# Designing a minibinder against a DUF305 domain-containing protein

The target is a DUF305 domain-containing protein from Methylobacteriaceae.

Target sequence: MVDRGYPLRRLRVKDYNDNDVRFIRGMIPHHEMAIRMASTEIVYGSNPWAKQLALSIKAAQKAEIDQMRAWLTQRGLSESGGGHSM

Starting binder: SDAELIDRLFERAIRDLKLAIIMFNESQDKDAGASDEVREENREQLLDHIRFLKEYGSFVSPERYKDARELIKAAQKAMKAYGVEDEFFEE

Predicted starting complex, target first:
Amino acid sequence: MVDRGYPLRRLRVKDYNDNDVRFIRGMIPHHEMAIRMASTEIVYGSNPWAKQLALSIKAAQKAEIDQMRAWLTQRGLSESGGGHSM
Amino acid sequence: SDAELIDRLFERAIRDLKLAIIMFNESQDKDAGASDEVREENREQLLDHIRFLKEYGSFVSPERYKDARELIKAAQKAMKAYGVEDEFFEE
């Protein structure tokens, strides 16, 4: 839900709470860390099983970072904001 | 739905922790030839993934955090077996 024309309706009801926002904001850098970890295993690891897991983690998590960023943008929220539920 | 997204992302954090545990354990194998820098990096990555789950787990997905806590315990036990001191677990 995008809030673009505020004076026209009661569109300010949120579908999410502060815990959701806090989690999404924390999860973005966590995913970036996981991508770095997976990249290290792909390049330097010797275990084929672990390298395959790392490849799947890296691919899936890049798309999820885009999704999390879009989720925040669609709601007018920044990645680094310090909002409270109040 | 937002709940489905949150749940899926939490499962991803658990899967990330599993890889971090594997990489930590493999870097401790002396015959594998990992440098001290690699061992330290893998330890820090494992600690970071544990910290993330501890910080967000109980309020985001309490039911799934029950399983994550068991994995965290197993990871911490493995780290202690390789000489990682308890002070690293308090961050």

All structures and binding effects here are computed predictions, not measurements.

## Variant 1

Q: Binder Leu9 packs against target Phe23, Met27, Glu64 and Met68, and binder Phe52 against target Phe23, Gly26, Met27 and His30. What do L9V and F52H do?

A: The predicted effect is strongly negative, and no reliable pose emerges. Shortening one side chain and making the other polar probably weakens the hydrophobic packing, though their effects cannot be separated.

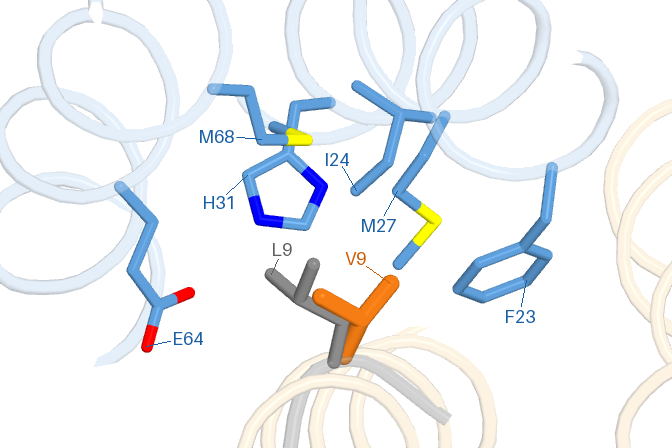
L9V on the starting pose near target Phe23, Met27 and Met68, with the old side chain gray, the new one orange and target residues blue. Throughout, dashed lines are the polar contacts of just the one model drawn; the discussion ignores those that don't recur across predictions.

## Variant 2

Q: Binder Leu5 touches target Gln67 and Trp71; binder Leu19, target Met37, Ala38, Leu53, Ala54 and Ile57; and binder Met23, target Met37, Thr40 and Glu41. How do L5Y, L19I and M23Q fare?

A: The variant ranks far lower, with its placement uncertain. Added bulk, altered branching or new polarity could each disturb the fit.

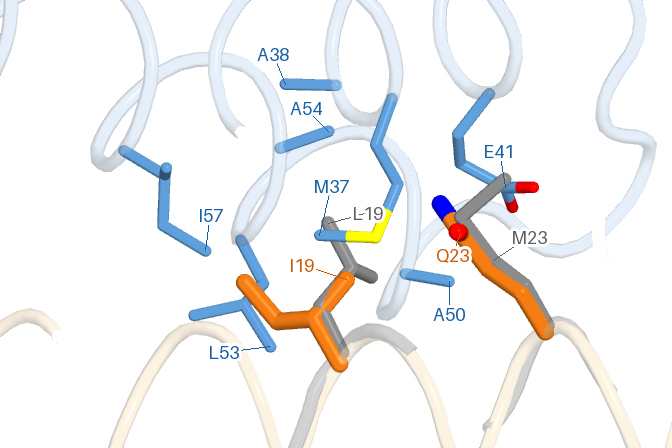
L19I and M23Q on the starting pose, near target Met37, Glu41 and Leu53.

## Variant 3

Q: Binder Glu4 has no consistent contact with the target. What follows from E4A?

A: The substitution is predicted to be harmless but brings no gain. Alanine makes no steady contact either.

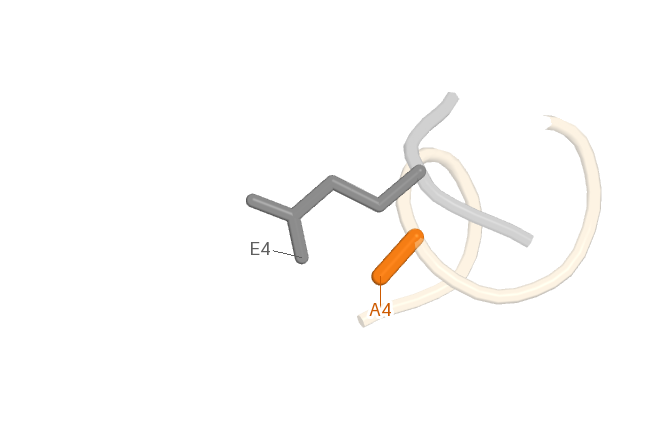
E4A, with no target residue close enough to draw.

## Variant 4

Q: Binder Phe52 lies against target Phe23, Gly26, Met27 and His30. What does F52Q do alone?

A: It is predicted to be very harmful, leaving no dependable pose. Polar glutamine probably cannot replace a broad, hydrophobic ring on this surface.

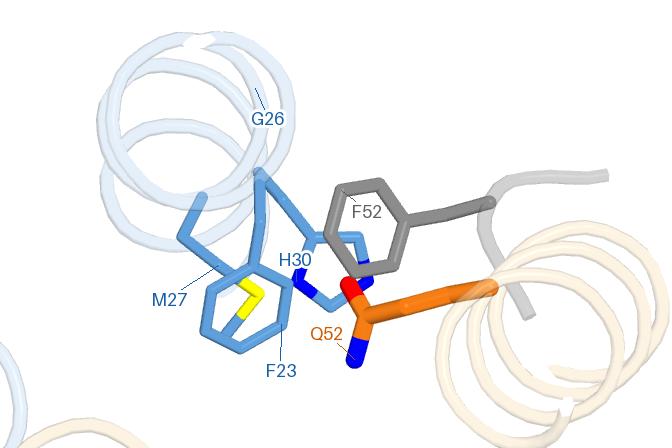
F52Q beside target Phe23, Gly26, Met27 and His30.

## Variant 5

Q: Next to binder Phe52 and its patch, binder Tyr56 touches target Arg22 and Phe23. What about F52S with Y56W?

A: This pair ranks far lower, without a settled pose. Given variant 4, losing Phe52 could be explanation enough; tryptophan's own effect is unknown.

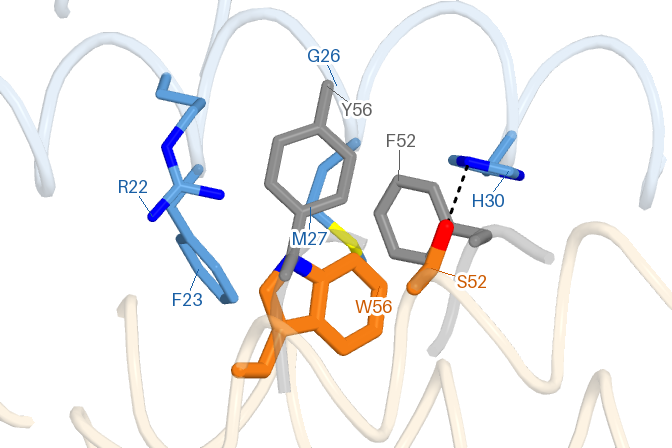
F52S and Y56W near target Arg22, Phe23 and Met27.

## Variant 6

Q: Binder Leu19 sits among target Met37, Ala38, Leu53, Ala54 and Ile57. How does L19F compare?

A: The predicted effect is sharply negative, and the binder cannot be placed reliably. Phenylalanine is also hydrophobic, so its larger, rigid ring is the likely problem.

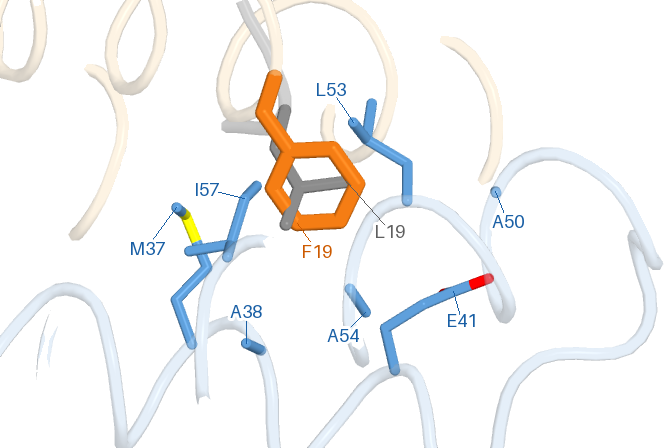
L19F among target Met37, Ala38, Leu53 and Ile57.

## Variant 7

Q: Binder Glu26 hydrogen-bonds to target Asn47 and lies near the like-charged target Glu41. What does E26D change?

A: The ranking barely moves, and the starting binder remains the best design so far. Aspartate preserves both the bond and the repulsion, although binder Met23 loses contact with target Thr40.

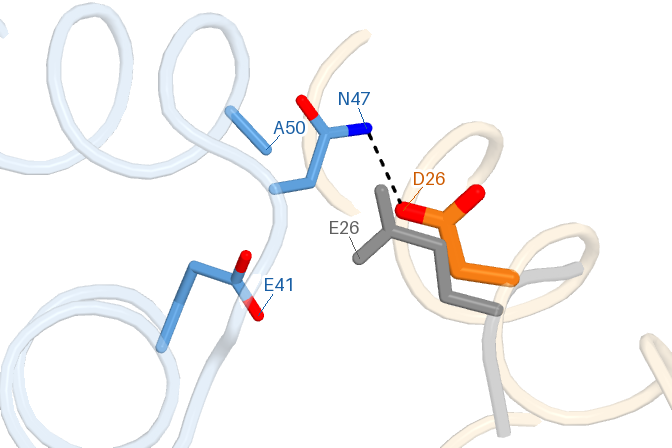
E26D near target Glu41 and Asn47.

## Variant 8

Q: Binder Arg15 grazes target Ile57, while binder Asp16 touches target Ala34 and hydrogen-bonds to target Gln61. What do R15Q and D16S do?

A: The predicted effect is positive, and both are carried forward. Binder Gln15 grazes target Leu53 and Ile57, and binder Ser16 keeps the Gln61 bond. Among other shifts, the backbone of binder Arg12 now bonds to target Gln61, and binder Ala13 meets target Met27. Smaller, neutral residues may let the helix settle better, but neither earns individual credit.

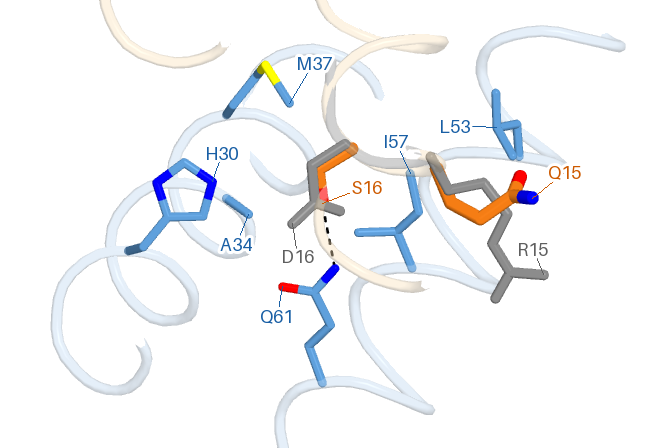
R15Q and D16S near target Ala34, Ile57 and Gln61.

## Variant 9

Q: Binder Leu19 occupies the pocket around target Met37, Leu53 and Ile57. What happens with L19R?

A: The variant ranks far below the best design so far and has no trustworthy pose. Burying a long, charged side chain in a nonpolar pocket is probably costly.

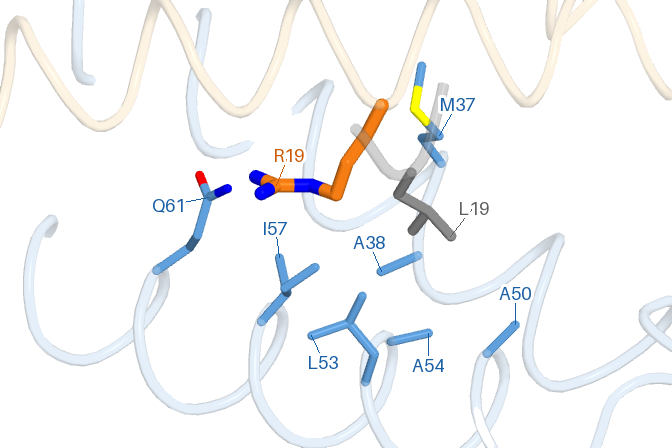
L19R among target Met37, Leu53 and Ile57.

## Variant 10

Q: Binder Met23 packs on target Met37 and Glu41, and binder Glu26 bonds to target Asn47 near Glu41. How do M23D and E26R fare?

A: They are predicted to be very harmful together. Binder Arg26 forms a salt bridge with target Glu41, but the Asn47 bond disappears. Binder Asp23 gives up methionine's packing and brings its own negative charge toward Glu41. These costs plausibly outweigh the bridge.

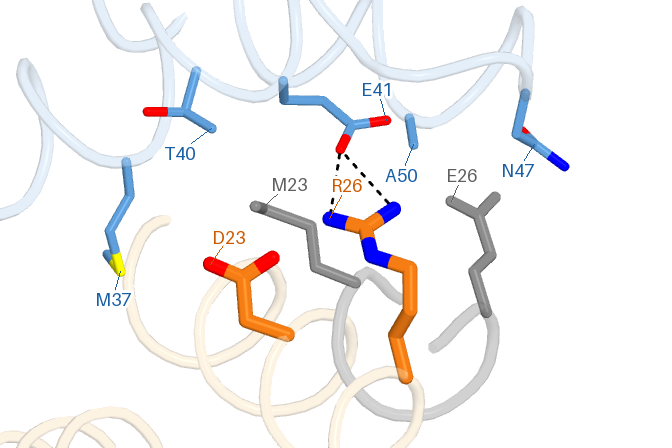
M23D and E26R near target Met37, Glu41 and Asn47.

## Variant 11

Q: Binder Arg12 packs on target Gln61 and Glu64, bonding to the first through its backbone and forming a salt bridge with the second. What does R12S do?

A: It ranks higher and joins the best design so far. Serine retains the Gln61 contacts and hydrogen-bonds to Glu64. Binder Gln15 now packs on target Ile57, and binder Leu19 reaches target Ala50. A short side chain may allow a closer fit that is worth more than the salt bridge.

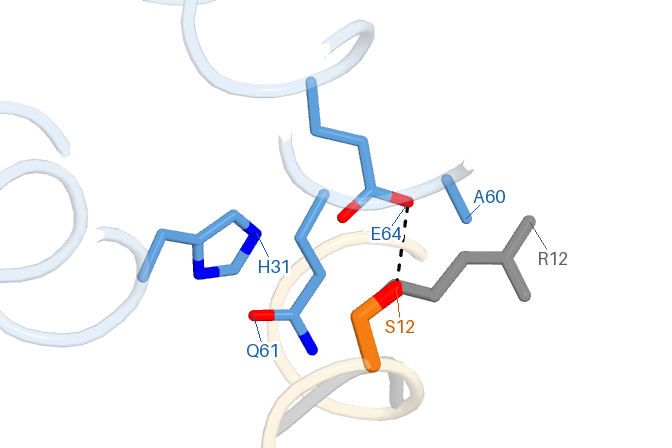
R12S near target Gln61 and Glu64.

## Variant 12

Q: Binder Tyr56 now packs only on target Phe23. What is the effect of Y56Q?

A: The predicted effect is neutral, and tyrosine stays. Glutamine also touches Phe23, suggesting that this position does not need a ring.

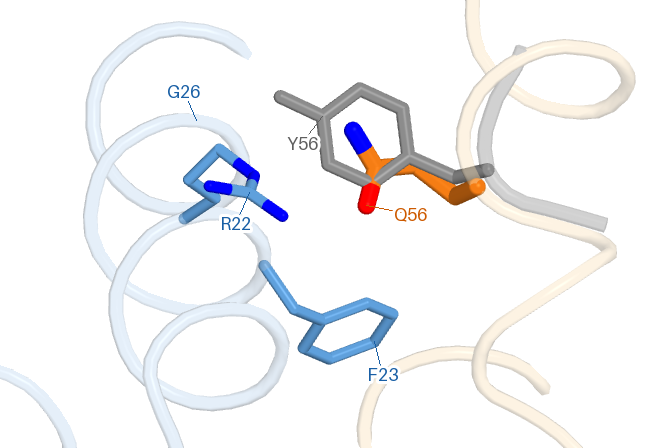
Y56Q near target Arg22, Phe23 and Gly26.

## Variant 13

Q: Binder Gln15 rests on target Ile57, and binder Met23 on target Met37, Thr40 and Glu41. What about Q15W with M23F?

A: The variant ranks much lower. Binder Trp15 contacts target Leu53 instead, and binder Phe23 misses target Thr40. Hydrogen bonds from binder Glu26 to target Asn47 and from binder His49 to target His30 vanish. Either ring may be shifting the binder.

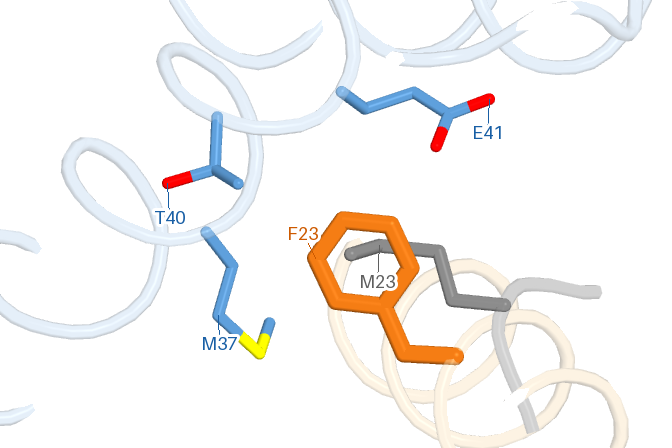
M23F near target Met37, Thr40 and Glu41.

## Variant 14

Q: Binder Asp2 bonds to target Trp71 and pairs with Arg75, close to target Asp15 and Asp20. Binder Arg8 hydrogen-bonds to target Gln67, and binder Asp48 touches target Met33. What do D2M, R8K and D48K do?

A: The trio is predicted to be helpful and is kept. Binder Met2 packs on target Asp20, Ile24 and Trp71; binder Lys8 rests on target Glu64; and binder Lys48 still touches Met33. Trading charge repulsion for packing at position 2 may repay the lost polar bonds, but no substitution is tested alone.

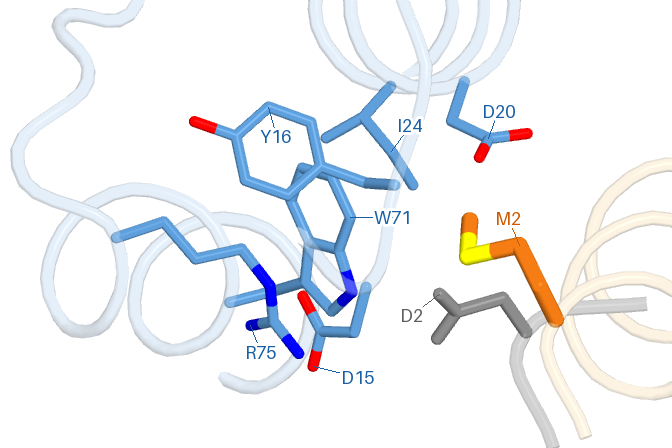
D2M near target Asp15, Asp20, Ile24, Trp71 and Arg75.

## Variant 15

Q: Binder Ile22 touches target Trp49, and binder Lys48 touches target Met33. How do I22M and K48M compare?

A: They rank about level with the best design so far and are not adopted. Both methionines keep those contacts, and binder Met22 adds target Ala50. Binder Lys8 gains a bond to target Gln67, while binder Glu26 switches from target Asn47 to Ser46, without evident net benefit.

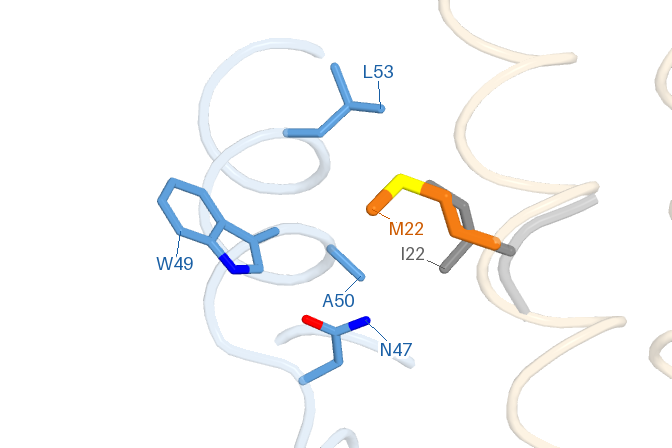
I22M near target Trp49 and Ala50.

## Variant 16

Q: Binder Lys18 just brushes target Leu53. What does K18S do?

A: It is predicted to make little difference, so lysine remains. Serine's contact is equally marginal, which fits a peripheral position.

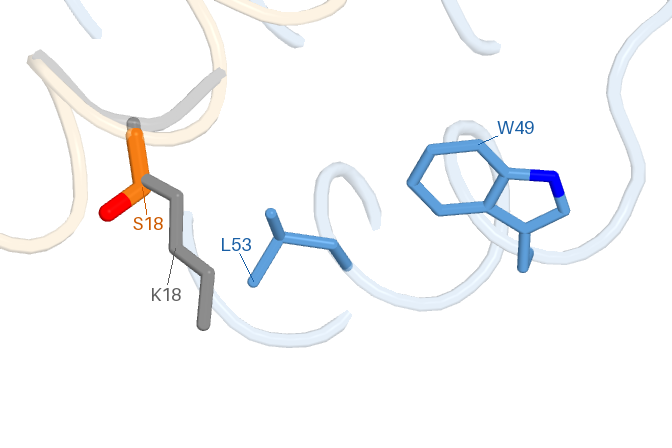
K18S near target Trp49 and Leu53.

## Variant 17

Q: Binder Leu9 contacts target Phe23, Met27, Glu64 and Met68; binder Ala13, target Met27; and binder Phe59, target Asn19, Arg22 and Phe23. What follows from L9M, A13L and F59M?

A: The predicted effect is negative. Binder Met9 keeps leucine's partners, binder Leu13 adds target His30, and binder Met59 loses target Arg22. Binder Phe10 leaves target Phe23, and binder His49 loses its His30 bond and Met33 contact. Crowding by Leu13 is one possible cause.

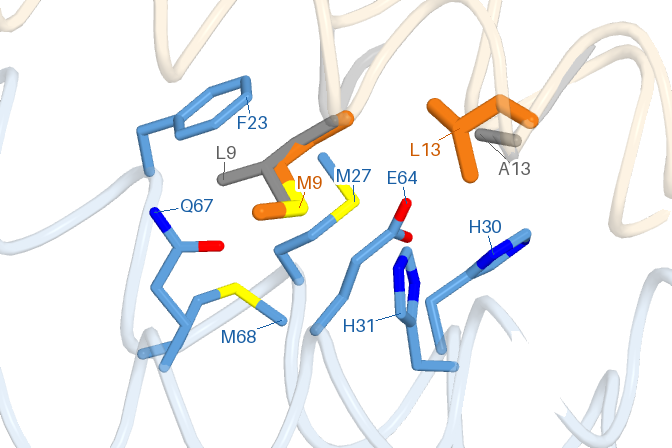
L9M and A13L near target Phe23, Met27 and His30.

## Variant 18

Q: Binder Met23 packs on target Met37, Thr40 and Glu41. Binder His49 hydrogen-bonds to target His30 and also touches Met33, Ala34 and Met37. How do M23N and H49V fare?

A: The pair ranks lower. Binder Asn23 only skims target Met37 and Glu41, and binder Val49 touches only target His30, without the bond. Both probably fall short of surfaces their predecessors covered.

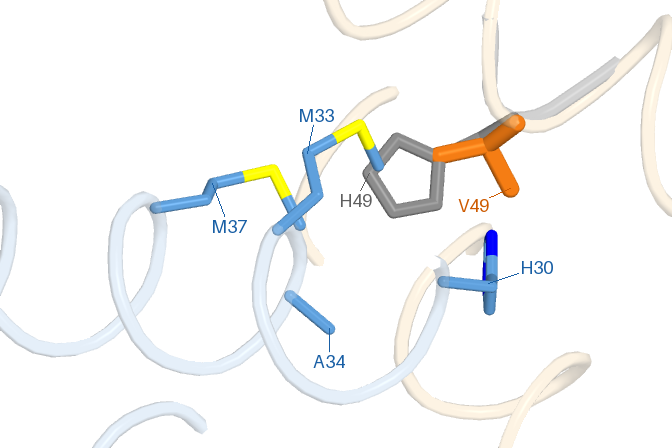
H49V near target His30, Met33, Ala34 and Met37.

## What this target wants

Variant 14 is the best overall. It carries D2M, R8K, R12S, R15Q, D16S and D48K, and ranks far above the start, with a confidently predicted interface.

Final binder: SMAELIDKLFESAIQSLKLAIIMFNESQDKDAGASDEVREENREQLLKHIRFLKEYGSFVSPERYKDARELIKAAQKAMKAYGVEDEFFEE

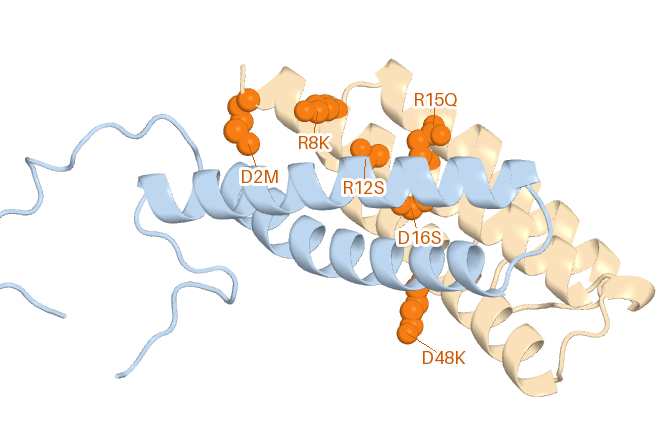
The final complex, with the target pale blue, the binder pale orange and side chains that differ from the start as orange spheres.

The predictions favor two hydrophobic anchors on the binder: Leu19 in the pocket around target Met37, Leu53 and Ile57, and Phe52 against target Gly26, Met27 and His30. They also support keeping binder Leu9 against target Phe23 and Met68, Met23 against target Met37, and His49 bonded to target His30, although these change only in combinations.

Near target Gln61 and Glu64, small hydrogen-bonding residues are favored: serine at binder position 12 and, less certainly, 16. Methionine at binder position 2 appears to suit target Ile24 and Trp71. Binder positions 4, 18, 26 and 56 tolerate the single substitutions tried.

The predictions argue against a ring or positive charge at binder position 19, a polar replacement at 52, and giving up packing for a salt bridge.